How does a small antibody domain hold on to a helical surface where oily side chains lie right beside charged ones? It has to cover the nonpolar patches closely without leaving the polar groups short of partners. The target here is a Rap1a immunity protein domain-containing protein from Mesorhizobium, possibly just one domain of it, and the binder is a nanobody.

Target sequence: MKSFLISLLISTSFATGVHADTDMGRIKFTVAMLADVPILGDTCSVPAEKKAAASAMLYGIIEVHPDFAYIIDEVQAERLARPLTQKQETTYCPVLIRFLDSVLH

Starting nanobody: QVQLVESGGGLVQAGGTLKLSCAASGSTSFIFAMAWYRQAPGKQRELVASIFILLPTYYADSVKGRFTISKDNAENTLYLRMNSLKPEDTAVYYCKAVQFEGSRTKSYWGQGTQVTVSS

This is the structural model for those sequences.
């Protein structure tokens, strides 16, 4: 069972108004998770090829949905303003990696 | 490069049905997303529906339940089936494709096809 802290970290999207319970919300949630990769990719030991694929996917979604670009700015600003603690990173990084595996193959 | 050619537009009465096609040709490997947009006279172009590899389809609220996006991968053709058409659906409909080129993306537009819905 995921910890409550993992749920809160994934739910960073609630600060941006993103909800994963609709098709639009799932696309927005994907944008939010991919936006974490430039900030947390090295911290979470995401391989360089997955970082590149995540970037391509992120901006591919924005090509279709340019009105979602604000999500990138908000997520990145939030992570920079309130960096994860080392304990939070240990909990969050497996979640990020598993998410990337699910959407990137 | 990718070339997109839309077809299937025309004049239809309100309540009618049309099926739009967008044939993709050229170097069509690694197309990540395809989408339909529309632009009514004097309006900004708007996203109608999109289809992705490994993400959910999207529909604008104004077309949900009436329009269906689909793709035939064997023919590299995107479709938009439009049911219960209304005069406010009158627009030029454009196809867009987003392709991965290494770690970069590249996008392409079709020329558009006119849909006119009379009341």

Residues are numbered sequentially along each chain, not by an antibody scheme. Every structure and every verdict on binding comes from computation rather than measurement. Each trial edits the working design, the best one so far, and is compared with it.

## Trial 1: F32D and A33T

Does the nanobody gain or lose affinity with F32D and A33T in CDR1? It is predicted to lose a great deal.

The binder's F32 lies against the target's M57, G60 and I61, while A33 only grazes the target's V64. After the edits, no reliable bound arrangement emerges. Putting a charge on that nonpolar patch is a plausible cause, but the two edits cannot be judged separately. Both are dropped.

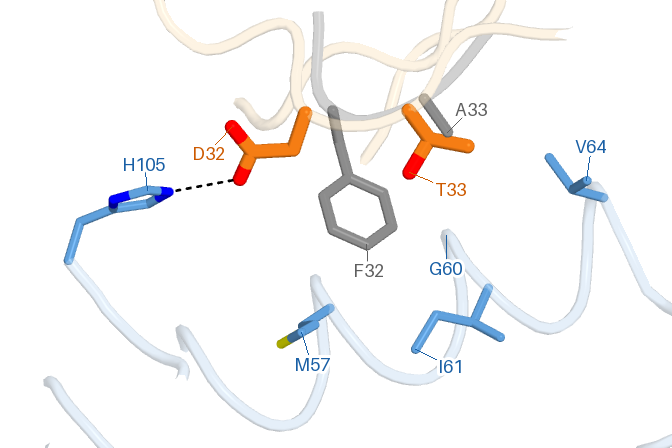
F32D and A33T near the target's M57, G60, I61 and V64, with old side chains gray, new ones orange and target residues blue. Dashes in these pictures mark polar contacts in a single prediction; the text follows the consensus of the predictions, so the two can differ.

## Trial 2: T105F

How does T105F in CDR3 affect the bound state? The modelled complex is strongly destabilised.

The binder's T105 rests on the target's A56. With phenylalanine there, the nanobody has no dependable placement, so there are no new contacts to read. A large ring may simply not fit so close to the helix. Threonine stays.

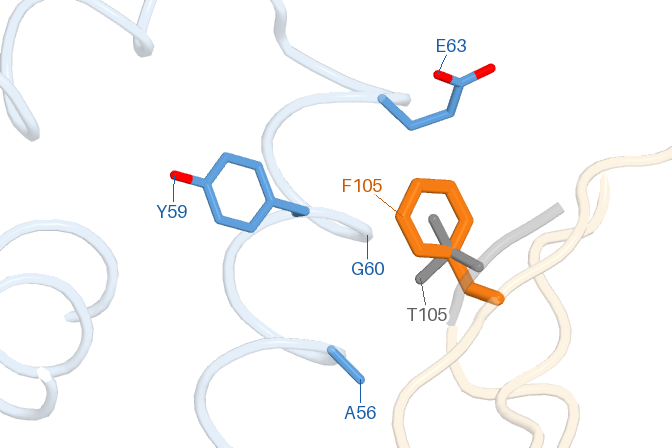
T105F with the target's A56, Y59, G60 and E63.

## Trial 3: F52M

What does F52M in CDR2 mean for binding? Predicted binding is enhanced.

The binder's F52 touches the target's I61, V64 and H65. Methionine keeps these neighbours and also reaches the target's I27, while the binder's L54 picks up the target's V103. A flexible nonpolar chain probably follows this surface better than a rigid ring. F52M enters the working design.

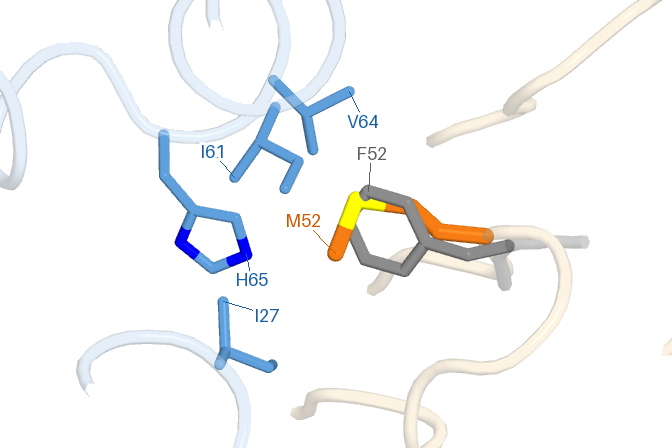
F52M among the target's I27, I61, V64 and H65.

## Trial 4: F100L

Is F100L in CDR3 a favourable change? Yes, the prediction is much more favourable.

Phenylalanine lies over the target's A56 and M57, whereas leucine sits on A53. Elsewhere, the binder's S50 gains a hydrogen bond to the target's H65, the L54 backbone bonds to T30, and P56 meets I27. Some contacts go, including the bond from the binder's Y37 to the target's V64 backbone. Changes this widespread suggest that removing the ring lets the whole nanobody settle differently. F100L is kept.

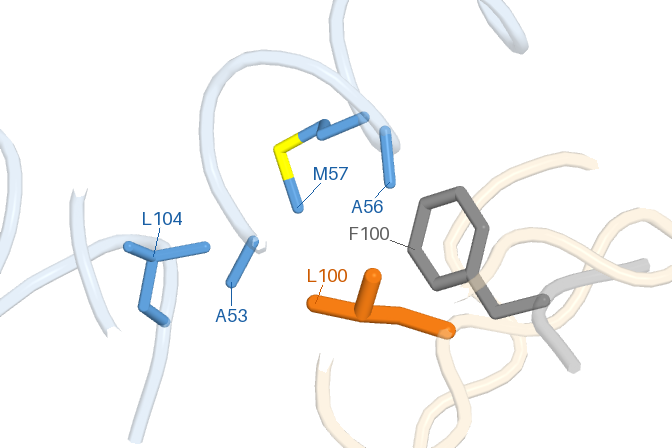
F100L beside the target's A53, A56 and M57.

## Trial 5: L55I

Does L55I in CDR2 improve binding, or is it a liability? Neither, as it is predicted to be about neutral.

Leucine contacts the target's I27 and T30. Isoleucine keeps T30 but exchanges I27 for I61 and F68. The two side chains are equally large and similarly oily, so one set of contacts seems about as good as the other. The working design keeps L55.

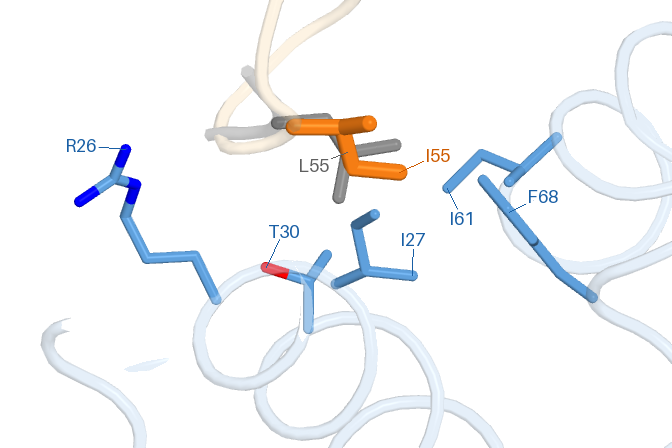
L55I with the target's I27, T30, I61 and F68.

## Trial 6: Y58F

Is affinity gained or lost with Y58F in CDR2? Predicted affinity is essentially unchanged.

Both rings lean against the target's H65. The edit removes only a hydroxyl group, which apparently contributes little here. Y58 remains.

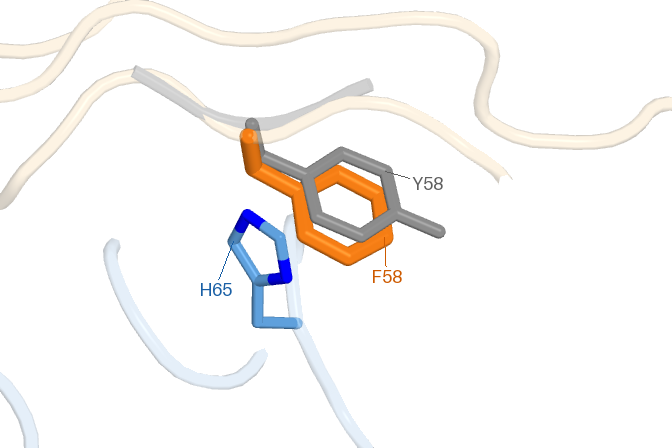
Y58F next to the target's H65.

## Trial 7: P56L

How would you describe the effect of P56L, in CDR2, on the bound state? Its computed stability stays about the same.

Proline and leucine both touch the target's D23, R26 and I27. The binder's T57 gains hydrogen bonds to D23, and F32 regains the target's I61. However, the binder's L54 loses its links to T30 and V103, and L55 leaves I27. Gains and losses seem to cancel, and the edit is not adopted from this trial.

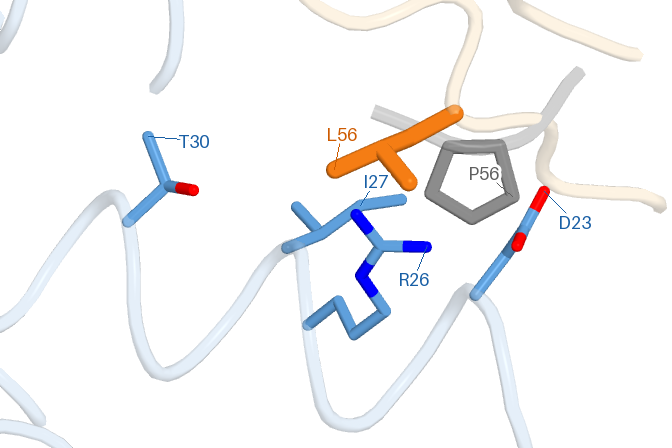
P56L near the target's D23, R26 and I27.

## Trial 8: A33L and P56L

What follows for binding when A33L in CDR1 is combined with P56L? Binding is predicted to strengthen.

The binder's A33 has no lasting contact, but L33 reaches the target's I61 and V64. The binder's M52 gives up those residues and turns to I27, while I53 meets the target's T30. L56 lies along the target's R26 and I27, much as proline does, though without touching D23.

Since P56L alone is neutral, the gain probably comes from L33 covering the nonpolar patch, either by itself or with help from L56. Both edits join the working design.

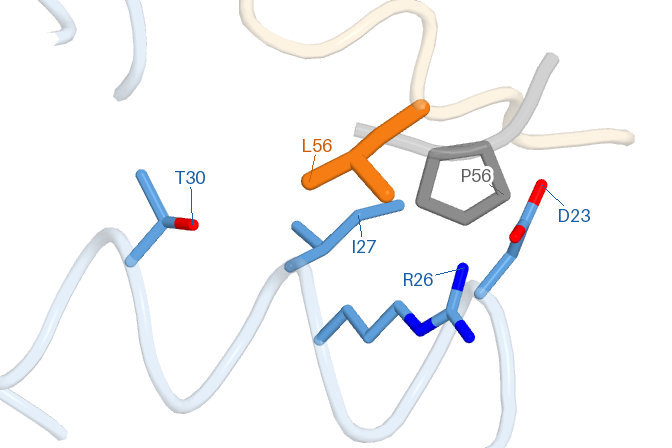
P56L with the target's D23, R26, I27 and T30.

## Trial 9: S50A

Would you call S50A in CDR2 favourable? No, it is computed to be highly unfavourable.

The binder's S50 forms a hydrogen bond with the target's H65, which alanine merely brushes. Only a hydroxyl is removed, as in Y58F, but this one has a partner. The likely cost is a histidine left at the interface with an unsatisfied polar group. Serine is retained.

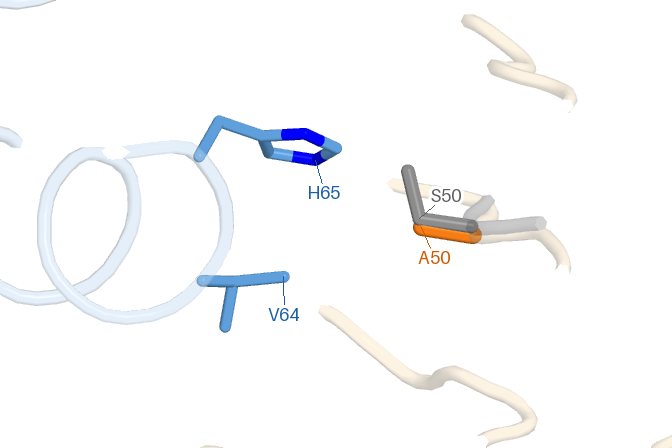
S50A beside the target's V64 and H65.

## Trial 10: S107T

Is S107T in CDR3 a help or a hindrance? In the prediction it is neither.

Serine forms a hydrogen bond with the target's E63, whereas threonine hardly reaches it. So not every hydrogen bond carries equal weight. This one may be dispensable because E63 also has a salt bridge to the binder's K96. S107 stays.

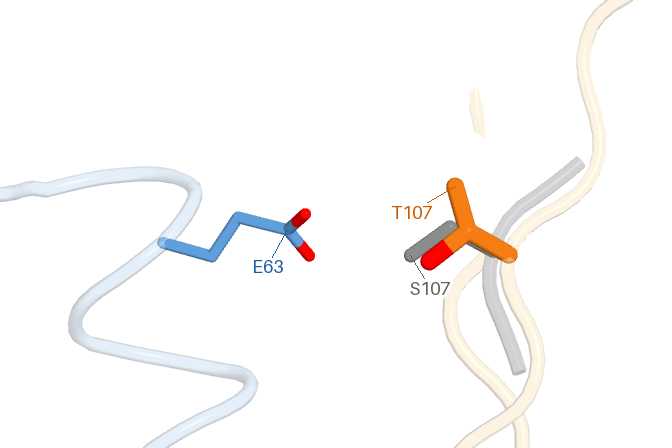
S107T next to the target's E63.

## Trial 11: T57R

Does T57R in CDR2 raise or lower affinity? Expected affinity hardly moves.

The binder's T57 bonds to the target's D23 through both backbone and side chain. Arginine keeps only the backbone bond and forms no salt bridge, despite the opposite charges. The side chain at this position seems to matter little, and the working design keeps threonine.

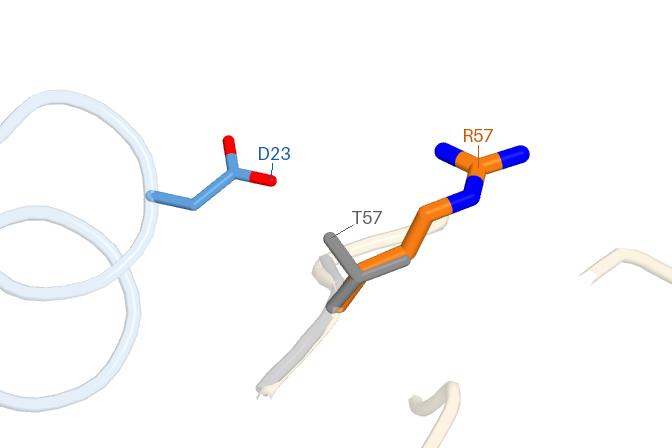
T57R near the target's D23.

## Trial 12: L100I

What does L100I in CDR3 do to the bound state? The modelled complex is about as stable as before.

Leucine touches the target's A53, while isoleucine moves to A56 and M57, with small contact changes elsewhere. Phenylalanine has those same neighbours, so the benefit of F100L is unlikely to come from reaching A53. A smaller, aliphatic side chain better explains all three variants. L100 remains.

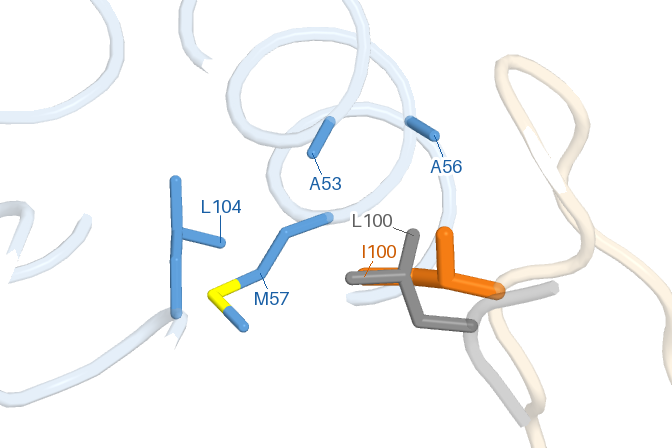
L100I with the target's A53, A56 and M57.

## Trial 13: M52S and I53T

How does binding respond to M52S and I53T in CDR2? It is predicted to fall sharply.

The binder's M52 touches the target's I27 and H65, and I53 spans T30, M57 and V103. Neither smaller, polar replacement holds a lasting contact, and the neighbouring L54 also loses V103. The pair appears to strip away a nonpolar anchor, though each edit's share is unknown. Neither is kept.

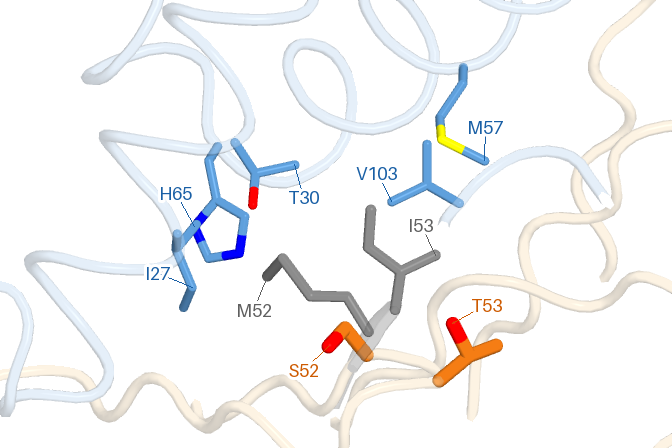
M52S and I53T with the target's I27, T30, M57, H65 and V103.

## Trial 14: L56R

Is L56R in CDR2 a change for the better? No, the prediction is unfavourable.

Arginine keeps leucine's contacts with the target's R26 and I27 and adds hydrogen bonds to T30 and the R26 backbone. Yet the binder's I53 loses T30 and M57, and M52 trades H65 for I61. The new bonds may not repay this disturbance, or the cost of a positive charge beside R26. Leucine stays.

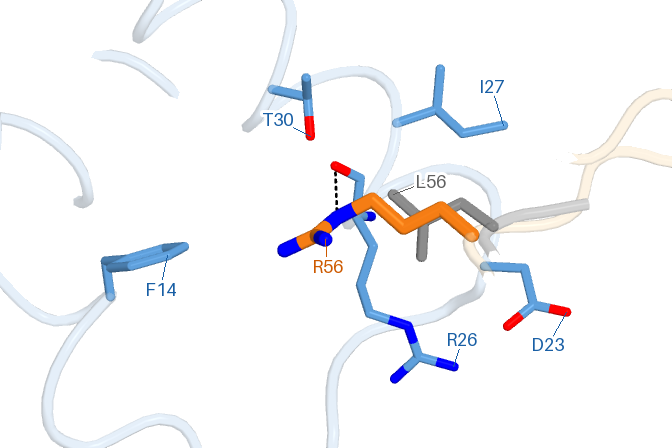
L56R among the target's R26, I27 and T30.

## Trial 15: L54I and R104N

Do L54I in CDR2 and R104N in CDR3 help or harm binding? Together they are a predicted liability.

The binder's L54 touches the target's V103, but isoleucine holds no steady contact. At binder position 104, both residues only skim the target's A56. Again I53 loses the target's T30 and M57, and M52 shifts from H65 to I61. The contacts point toward a disturbed CDR2, but a role for R104N cannot be excluded. Both are discarded.

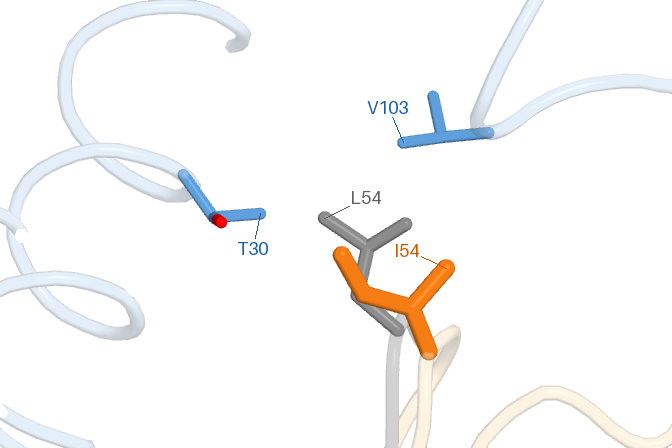
L54I near the target's T30 and V103.

## Trial 16: L56N

Does the nanobody gain or lose affinity with L56N in CDR2? It is expected to lose affinity.

Asparagine still meets the target's R26 but no longer touches I27. The binder's T57 loses its backbone bond to D23, I53 leaves T30, and M52 leaves H65. With proline and leucine comparable, and arginine and asparagine both worse than leucine, this position appears to prefer a nonpolar side chain. L56 is retained.

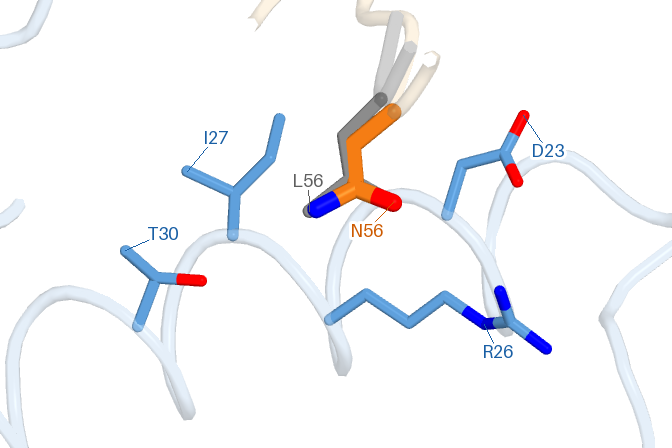
L56N with the target's D23, R26 and I27.

## What this target wants

The best design overall comes from trial 8 and carries A33L, F52M, P56L and F100L. Its modelled interface is confident, and it is predicted to bind far better than the starting nanobody.

Final nanobody: QVQLVESGGGLVQAGGTLKLSCAASGSTSFIFLMAWYRQAPGKQRELVASIMILLLTYYADSVKGRFTISKDNAENTLYLRMNSLKPEDTAVYYCKAVQLEGSRTKSYWGQGTQVTVSS

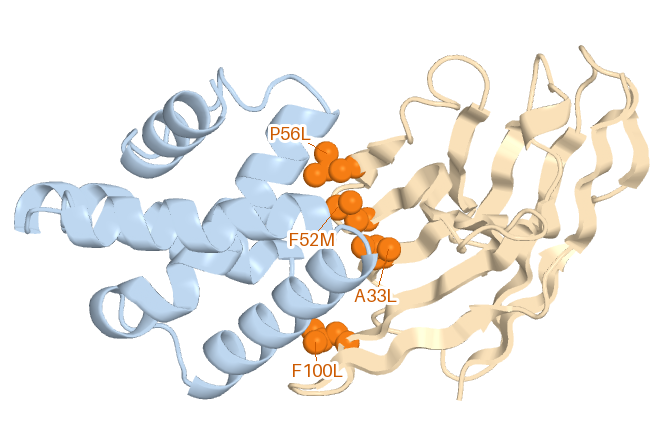
The whole final complex, with the target pale blue, the binder pale orange and side chains that differ from the start as orange spheres.

The predictions favour nonpolar cover over the target's I27, M57, I61, V64 and V103. The binder supplies it through F32 and L33 in CDR1 and through M52, I53, L54 and L56 in CDR2, although several of these are tested only in pairs. In CDR3, they favour leucine or isoleucine at position 100 and the compact threonine at 105.

Among the polar contacts tested, the bond from the binder's S50 to the target's H65 matters most. The side-chain bonds from T57 to the target's D23 and from S107 to E63 appear expendable, and conservative swaps at binder positions 55 and 58 are tolerated. The salt bridge from the binder's K96 to E63 persists but is untested.

The predictions argue against phenylalanine at binder positions 100 and 105, polar or charged residues at 56, and polar replacements of the pairs at 32 and 33 or 52 and 53. They favour a close-fitting, largely aliphatic surface that keeps a hydroxyl in reach of the target's H65.